# Side-chain changes in a nanobody designed against a DUF5348 protein

The target is a DUF5348 domain-containing protein from Psychrobacillus.

Target sequence: MIGLLTKNSQGRYAFYNGFYFKTGDAIEIKLDYYHWVQTIIKQKDEDYYLKDFPNLKIEGLTARKVV

Starting nanobody, numbered sequentially rather than by antibody convention: QVQLVESGGGSVQAGGSLRLSCAASGRIDSRGYMAWFRQAPGKERENVAVIFVGNDSTYYAESVKGRFTISRDNAKNTVYLQMNSLKPEDTAVYYCAAQNRPGSDDYYGGGTTYWGQGTQVTVSS

Predicted complex (target, then binder):
Amino acid sequence: MIGLLTKNSQGRYAFYNGFYFKTGDAIEIKLDYYHWVQTIIKQKDEDYYLKDFPNLKIEGLTARKVV
Amino acid sequence: QVQLVESGGGSVQAGGSLRLSCAASGRIDSRGYMAWFRQAPGKERENVAVIFVGNDSTYYAESVKGRFTISRDNAKNTVYLQMNSLKPEDTAVYYCAAQNRPGSDDYYGGGTTYWGQGTQVTVSS
């Protein structure tokens, strides 16, 4: 499952089809339009960040669910 | 198995420059990356820059964009971080990292991240 991440009405980052990521989920994102980078979605102070890229804006990233 | 050894850390006055090096033992897959992270006291470790092995494309954290340059020498299996216009806020332990990703473009998950022991960078005002 691949798509753009947007924050849903519950404040979680989700795909358009309704799948959303939970704290501690493995996630793959694109940094350069070609390569996937694996990291973990985490939560601090009611907001979400990527463990290895804590300052990277999650909104609008291309991501995929790790299988 | 990949082992990473950083060098080039030290002390410098604000506005100065340093060049970090990281020698890798072992193969980084063409789907993988090498990277620099840093950890300041009391903070979580954060990515500074990434270079992808397959095409040498790069990514920079916003706080270092325009000041730092990541590069690599495939023949030496070595990644570099050129740090210019250093600020006291850049003070941290800098870690070399590599993420291997076996398999094909249709395979995802299962990546392994390897870390060096770190090198201290101190920027005084």

None of these binders has been made or assayed; all structures and effects on binding are predictions.

## 1. p.Tyr108Gln

The CDR3 change p.Tyr108Gln leaves predicted binding about the same. The tyrosine lies against target Arg64, Lys65, Val66 and Val67, whereas glutamine only grazes Val67. Packing on this end of the target therefore seems to contribute little, and the starting design is retained.

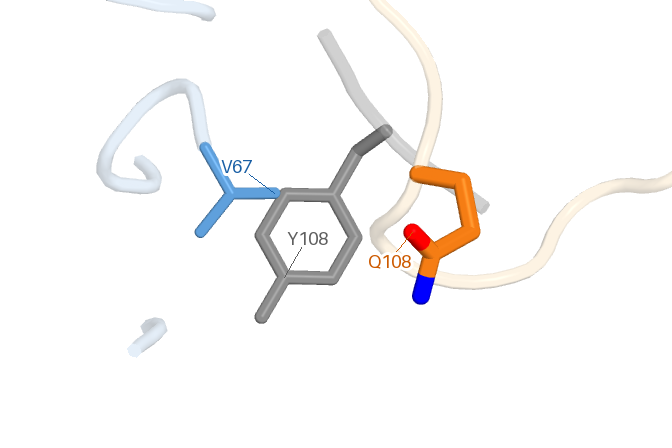
Change p.Tyr108Gln near target Val67, with the old binder laid onto the new pose, the old side chain gray, the new one orange and the target residue blue. Each close-up shows one of several predicted models, with close polar atoms joined by dashes; the description keeps to bonds found in a majority of the models.

## 2. p.Arg101Asp

The CDR3 mutant p.Arg101Asp is a poorer predicted binder and is dropped. Arginine forms a salt bridge with target Glu28, although it also lies near the like charge of target Arg64. The mutant cannot be placed reliably on the target, so repulsion between aspartate and that glutamate is only a plausible explanation.

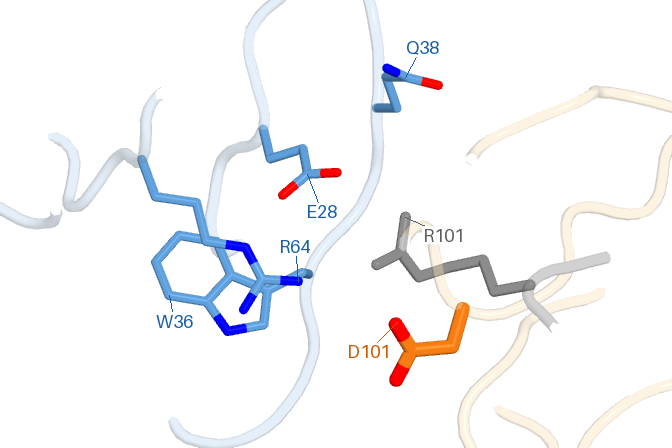
Change p.Arg101Asp with target Glu28, Trp36, Gln38 and Arg64.

## 3. p.Tyr107Leu and p.Gly111Ala

Together, p.Tyr107Leu and p.Gly111Ala in CDR3 give a predicted gain, and this mutant becomes the best design so far. Binder Tyr107 only brushes target Arg64, and leucine makes no stable contact. At binder position 111, alanine's methyl group turns a marginal contact with target Gln38 into packing, and binder Gln99 now also rests against that residue. A closer fit there may explain the gain, but neither change is tested alone.

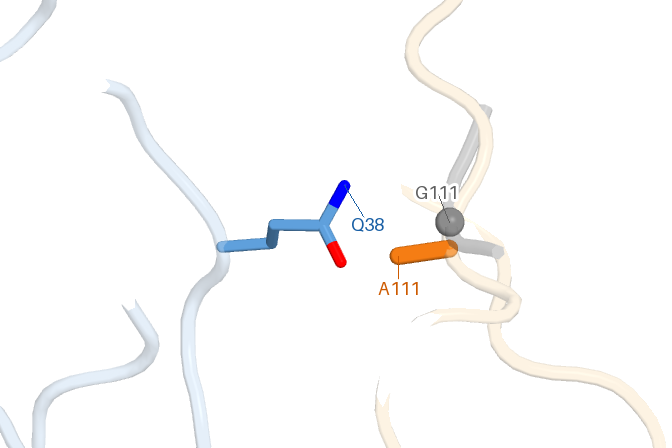
Change p.Gly111Ala beside target Gln38.

## 4. p.Val50Leu

Adding p.Val50Leu in CDR2 yields a better predicted binder, which is carried forward. Valine scarcely reaches target Leu31 and Phe53, while leucine, one carbon longer, packs against the Phe53 ring. Binder Asn55 also settles against target His35. The longer nonpolar side chain probably fills space over a hydrophobic patch.

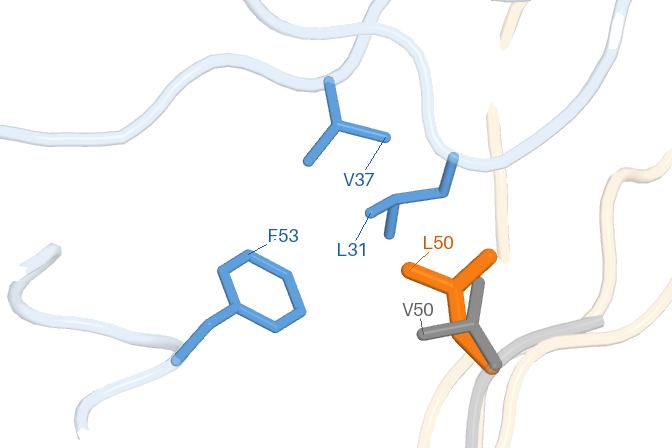
Change p.Val50Leu with target Leu31, Val37 and Phe53.

## 5. p.Leu50Arg and p.Tyr108Ile

Combining p.Leu50Arg with p.Tyr108Ile causes a large predicted loss, and neither is kept. Beforehand, binder Leu50 contacts target Phe53, and binder Tyr108 contacts target Ile2, Arg64 and Val67; afterwards, no dependable binding arrangement emerges. Since position 108 tolerates glutamine, a charge forced against the hydrophobic patch is the likelier cause, though isoleucine may contribute.

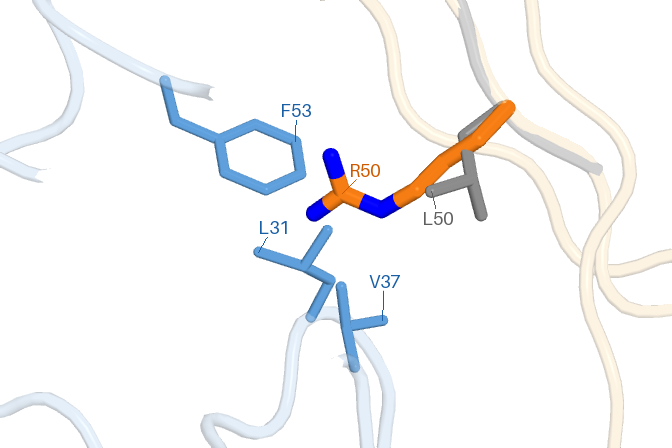
Change p.Leu50Arg with target Leu31, Val37 and Phe53, the mutant laid onto the earlier design's pose.

## 6. p.Ser57Asp and p.Tyr59Ser

The CDR2 pair p.Ser57Asp and p.Tyr59Ser makes a much poorer predicted binder and is discarded. In the best design so far, Ser57 hydrogen-bonds to target Asp32, and Tyr59 covers target Leu31, Phe53 and Leu56. The mutant's placement is uncertain. Either change could be responsible: aspartate would face another negative charge, and serine is too small to replace the ring.

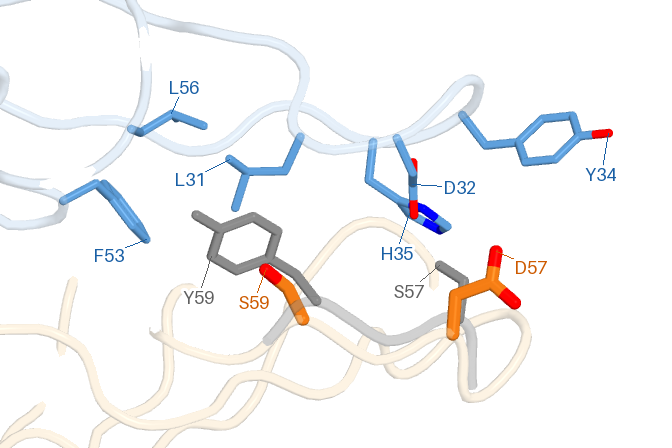
Changes p.Ser57Asp and p.Tyr59Ser with target residues including Leu31, Asp32, Phe53 and Leu56.

## 7. p.Arg31His and p.Tyr59Val

A predicted loss follows p.Arg31His in CDR1 with p.Tyr59Val, so both are dropped. Binder position 31 gives up only a faint contact with target His35. Binder Val59 still meets target Leu31 but no longer reaches Phe53 or Leu56, suggesting that a nonpolar side chain here also needs sufficient size.

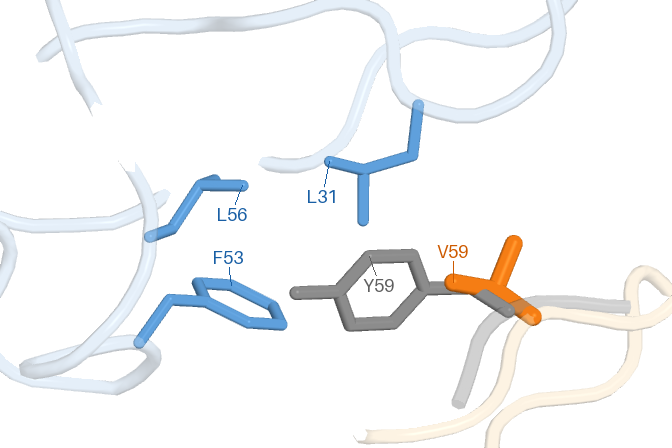
Change p.Tyr59Val with target Leu31, Phe53 and Leu56.

## 8. p.Ser30Tyr

With p.Ser30Tyr in CDR1, predicted binding is essentially unchanged, and the change is not adopted. Serine and tyrosine both merely skim target His35, so the added ring apparently finds nothing useful to rest on.

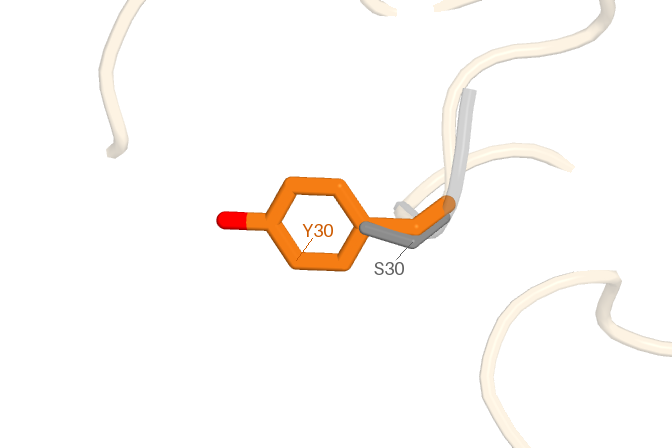
Change p.Ser30Tyr, with no target residue close enough to draw.

## 9. p.Ser57His and p.Tyr59Met

The mutant carrying p.Ser57His and p.Tyr59Met is a poorer predicted binder and is set aside. Histidine preserves the hydrogen bond to target Asp32. Methionine, like valine, keeps target Leu31 but loses Phe53 and Leu56. This pattern suggests that a broad ring covers the patch better than a flexible chain, although a cost from histidine is not excluded.

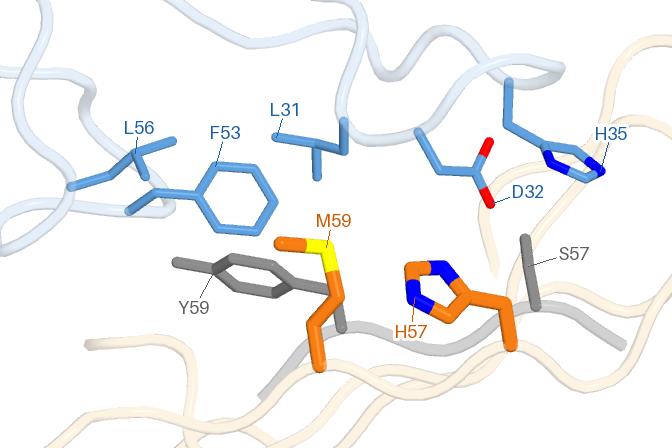
Changes p.Tyr59Met and p.Ser57His with target Leu31, Asp32, His35, Phe53 and Leu56.

## 10. p.Gly54Arg

In CDR2, p.Gly54Arg produces a predicted loss, so glycine stays. Glycine lightly touches target His35, and arginine makes only glancing contact with target Tyr34 and His35. Meanwhile, binder Asn55 loses its packing on that histidine. Adding a side chain may disturb a loop shape that glycine permits.

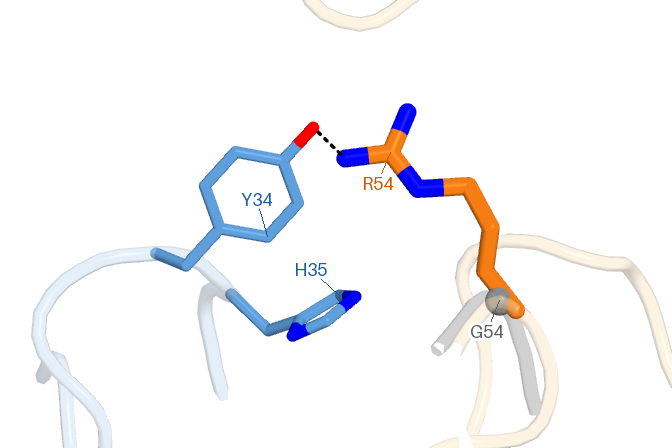
Change p.Gly54Arg beside target Tyr34 and His35.

## 11. p.Asn55Lys and p.Ala111Leu

The pair p.Asn55Lys and p.Ala111Leu gives a comparable predicted binder, leaving the best design so far in place. Lysine keeps the contact with target His35 and adds Tyr34. Leucine still packs against target Gln38, which gains hydrogen bonds from the backbone of binder residues 108, 110 and 111, and binder Leu107 reaches target Arg64. However, binder Leu50, Phe52 and Tyr108 lose their packing with target Phe53, Leu31 and Val67, respectively. The new and lost contacts appear to cancel.

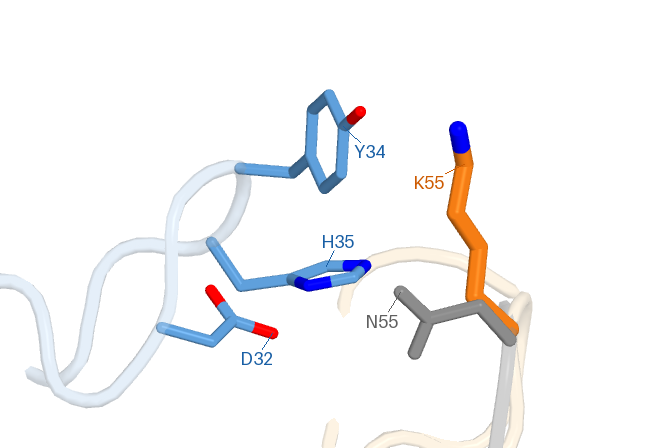
Change p.Asn55Lys with target Asp32, Tyr34 and His35.

## 12. p.Tyr59Phe and p.Arg101Trp

Introducing p.Tyr59Phe and p.Arg101Trp brings a predicted gain, and both enter the best design so far. Phenylalanine covers target Leu31, Phe53 and Leu56 just as tyrosine does, so the hydroxyl seems dispensable. Tryptophan replaces the salt bridge to target Glu28 with packing against Glu28 and Trp36, and removes a positive charge near target Arg64. That exchange plausibly drives the gain, but the two changes are not separated.

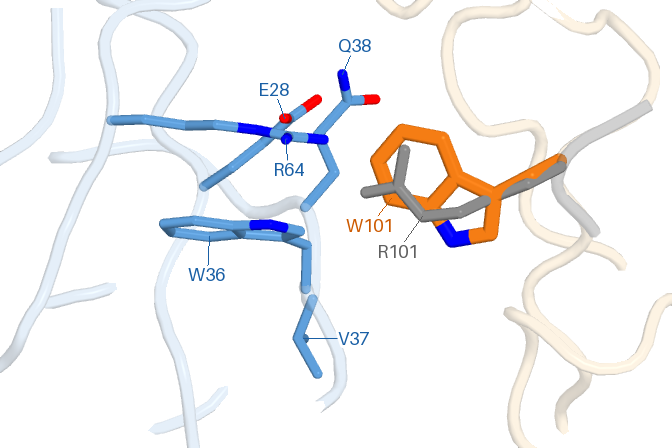
Change p.Arg101Trp with target Glu28, Trp36, Val37, Gln38 and Arg64.

## 13. p.Gln99Tyr and p.Ala111Gly

The CDR3 changes p.Gln99Tyr and p.Ala111Gly result in a large predicted loss and are rejected. Binder Gln99 packs against target Gln38 and hydrogen-bonds to its backbone; tyrosine hardly meets it, and glycine loses the alanine's contact. Packing also disappears between binder Leu50 and target Phe53, and between binder Trp101 and target Trp36, suggesting a disturbance that spreads across the interface.

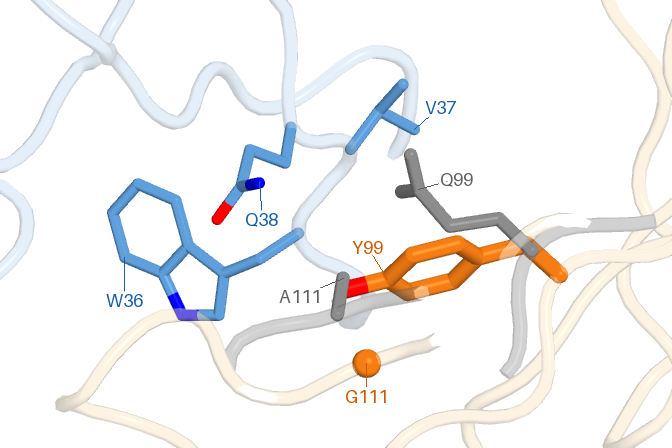
Changes p.Gln99Tyr and p.Ala111Gly with target Trp36, Val37 and Gln38.

## 14. p.Phe52Leu and p.Gln99Tyr

With p.Phe52Leu in CDR2 and p.Gln99Tyr, the nanobody is a far poorer predicted binder, and neither change is retained. Binder Phe52 spans target Leu31, Asp32, His35 and Val37, while binder Gln99 holds target Gln38. The mutant has no trustworthy pose, so weakening of either site is an inference.

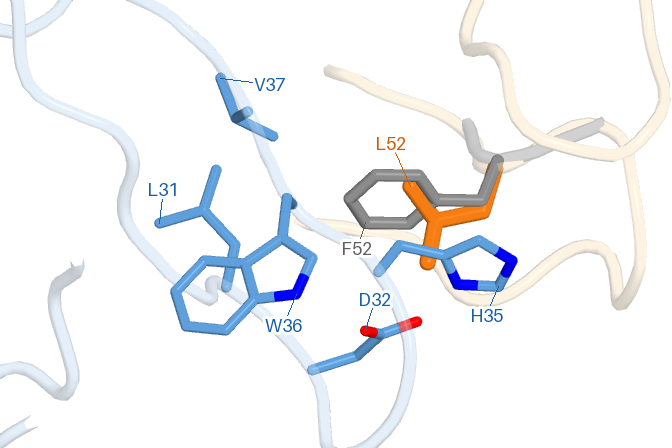
Change p.Phe52Leu with target Leu31, Asp32, His35, Trp36 and Val37, the mutant laid onto the earlier design's pose.

## 15. p.Ser30Asn and p.Asp106Asn

Neither a predicted gain nor a loss is evident for p.Ser30Asn with p.Asp106Asn, and the pair is not carried forward. Binder position 30 stays at the fringe of target His35, and position 106 in CDR3 loses a tenuous contact with target Arg64. Both positions appear peripheral.

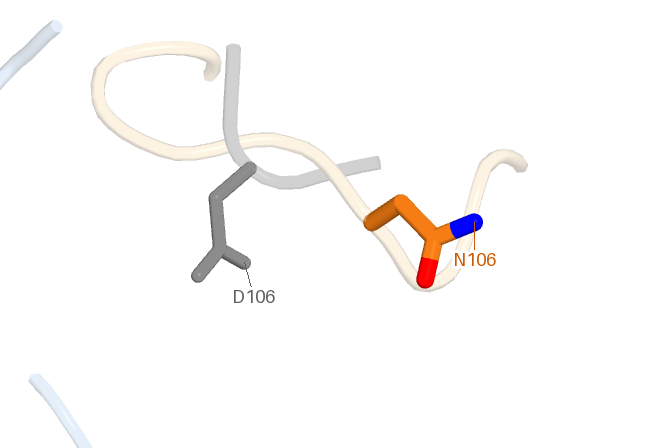
Change p.Asp106Asn, with the old binder laid onto the new pose and no target residue near enough to draw.

## 16. p.Gln99Tyr and p.Leu107Tyr

Pairing p.Gln99Tyr with p.Leu107Tyr leads to a large predicted loss, and the mutant is dropped. Binder position 107 has no lasting target contact with either side chain. Binder Tyr99 packs against target Gln38 but lacks glutamine's hydrogen bond. Binder Trp101 also loses target Glu28 and Trp36, and binder Asn55 loses target His35. Although never tested alone, Tyr99 accompanies a large loss every time, suggesting that its ring cannot replace the slimmer amide.

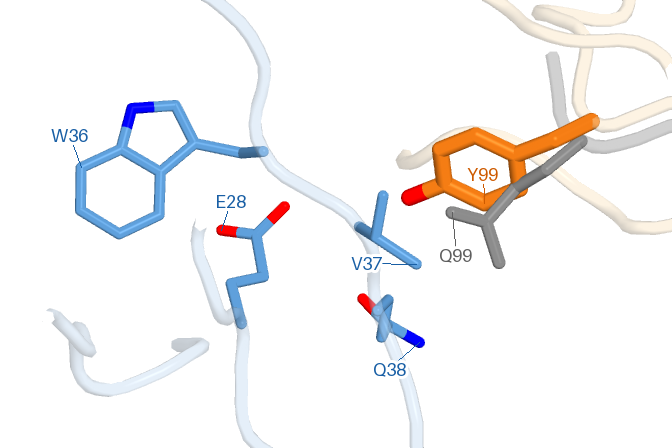
Change p.Gln99Tyr with target Glu28, Trp36, Val37 and Gln38.

## 17. p.Gly54Asn and p.Asn55Gln

The CDR2 mutant with p.Gly54Asn and p.Asn55Gln is a poorer predicted binder and is not kept. Binder Asn54 turns glycine's slight contact with target His35 into a hydrogen bond, and Gln55 maintains the packing there, but binder Phe52 loses target Asp32. As with arginine at position 54, replacing glycine may unsettle neighboring contacts.

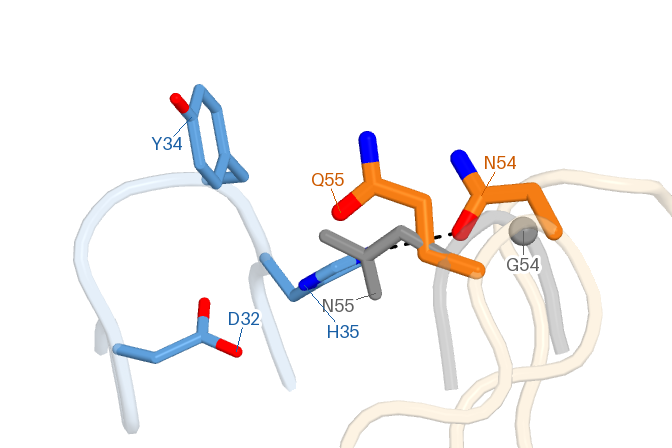
Changes p.Asn55Gln and p.Gly54Asn with target Asp32, Tyr34 and His35.

## The final design and what the target favors

The best design overall is mutant 12, carrying p.Val50Leu, p.Tyr59Phe, p.Arg101Trp, p.Tyr107Leu and p.Gly111Ala. It is a far better predicted binder than the starting nanobody, and its interface is modelled with moderate confidence.

Final sequence: QVQLVESGGGSVQAGGSLRLSCAASGRIDSRGYMAWFRQAPGKERENVALIFVGNDSTFYAESVKGRFTISRDNAKNTVYLQMNSLKPEDTAVYYCAAQNWPGSDDLYGGATTYWGQGTQVTVSS

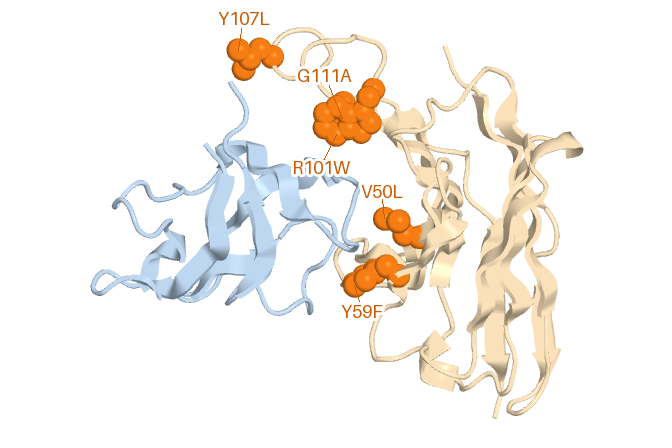
The final complex, with the target pale blue, the binder pale orange and side chains that differ from the start as orange spheres.

The predictions favor nonpolar coverage of the target patch formed by Leu31, Phe53 and Leu56, using leucine at binder position 50 and aromatic rings at 52 and 59. Nearby, they favor glycine at 54 and retain a hydrogen-bond donor at 57 for target Asp32. In CDR3, they favor glutamine at 99 to bond with the backbone of target Gln38, a nonpolar side chain such as alanine at 111 against the same residue, and tryptophan at 101 over target Glu28 and Trp36. Several of these preferences rest on paired changes.

Binder Tyr33 contacts target Val37, and framework residues Phe37, Glu44, Glu46 and Asn47 engage target Tyr49 and Asp52 to Pro54, but alternatives there are untested. Binder positions 30, 106 and 108 appear more tolerant than the core contacts. The predictions argue against arginine at 50, aspartate at 57 or 101, tyrosine at 99, a side chain at 54, and removal of the ring at 52 or 59.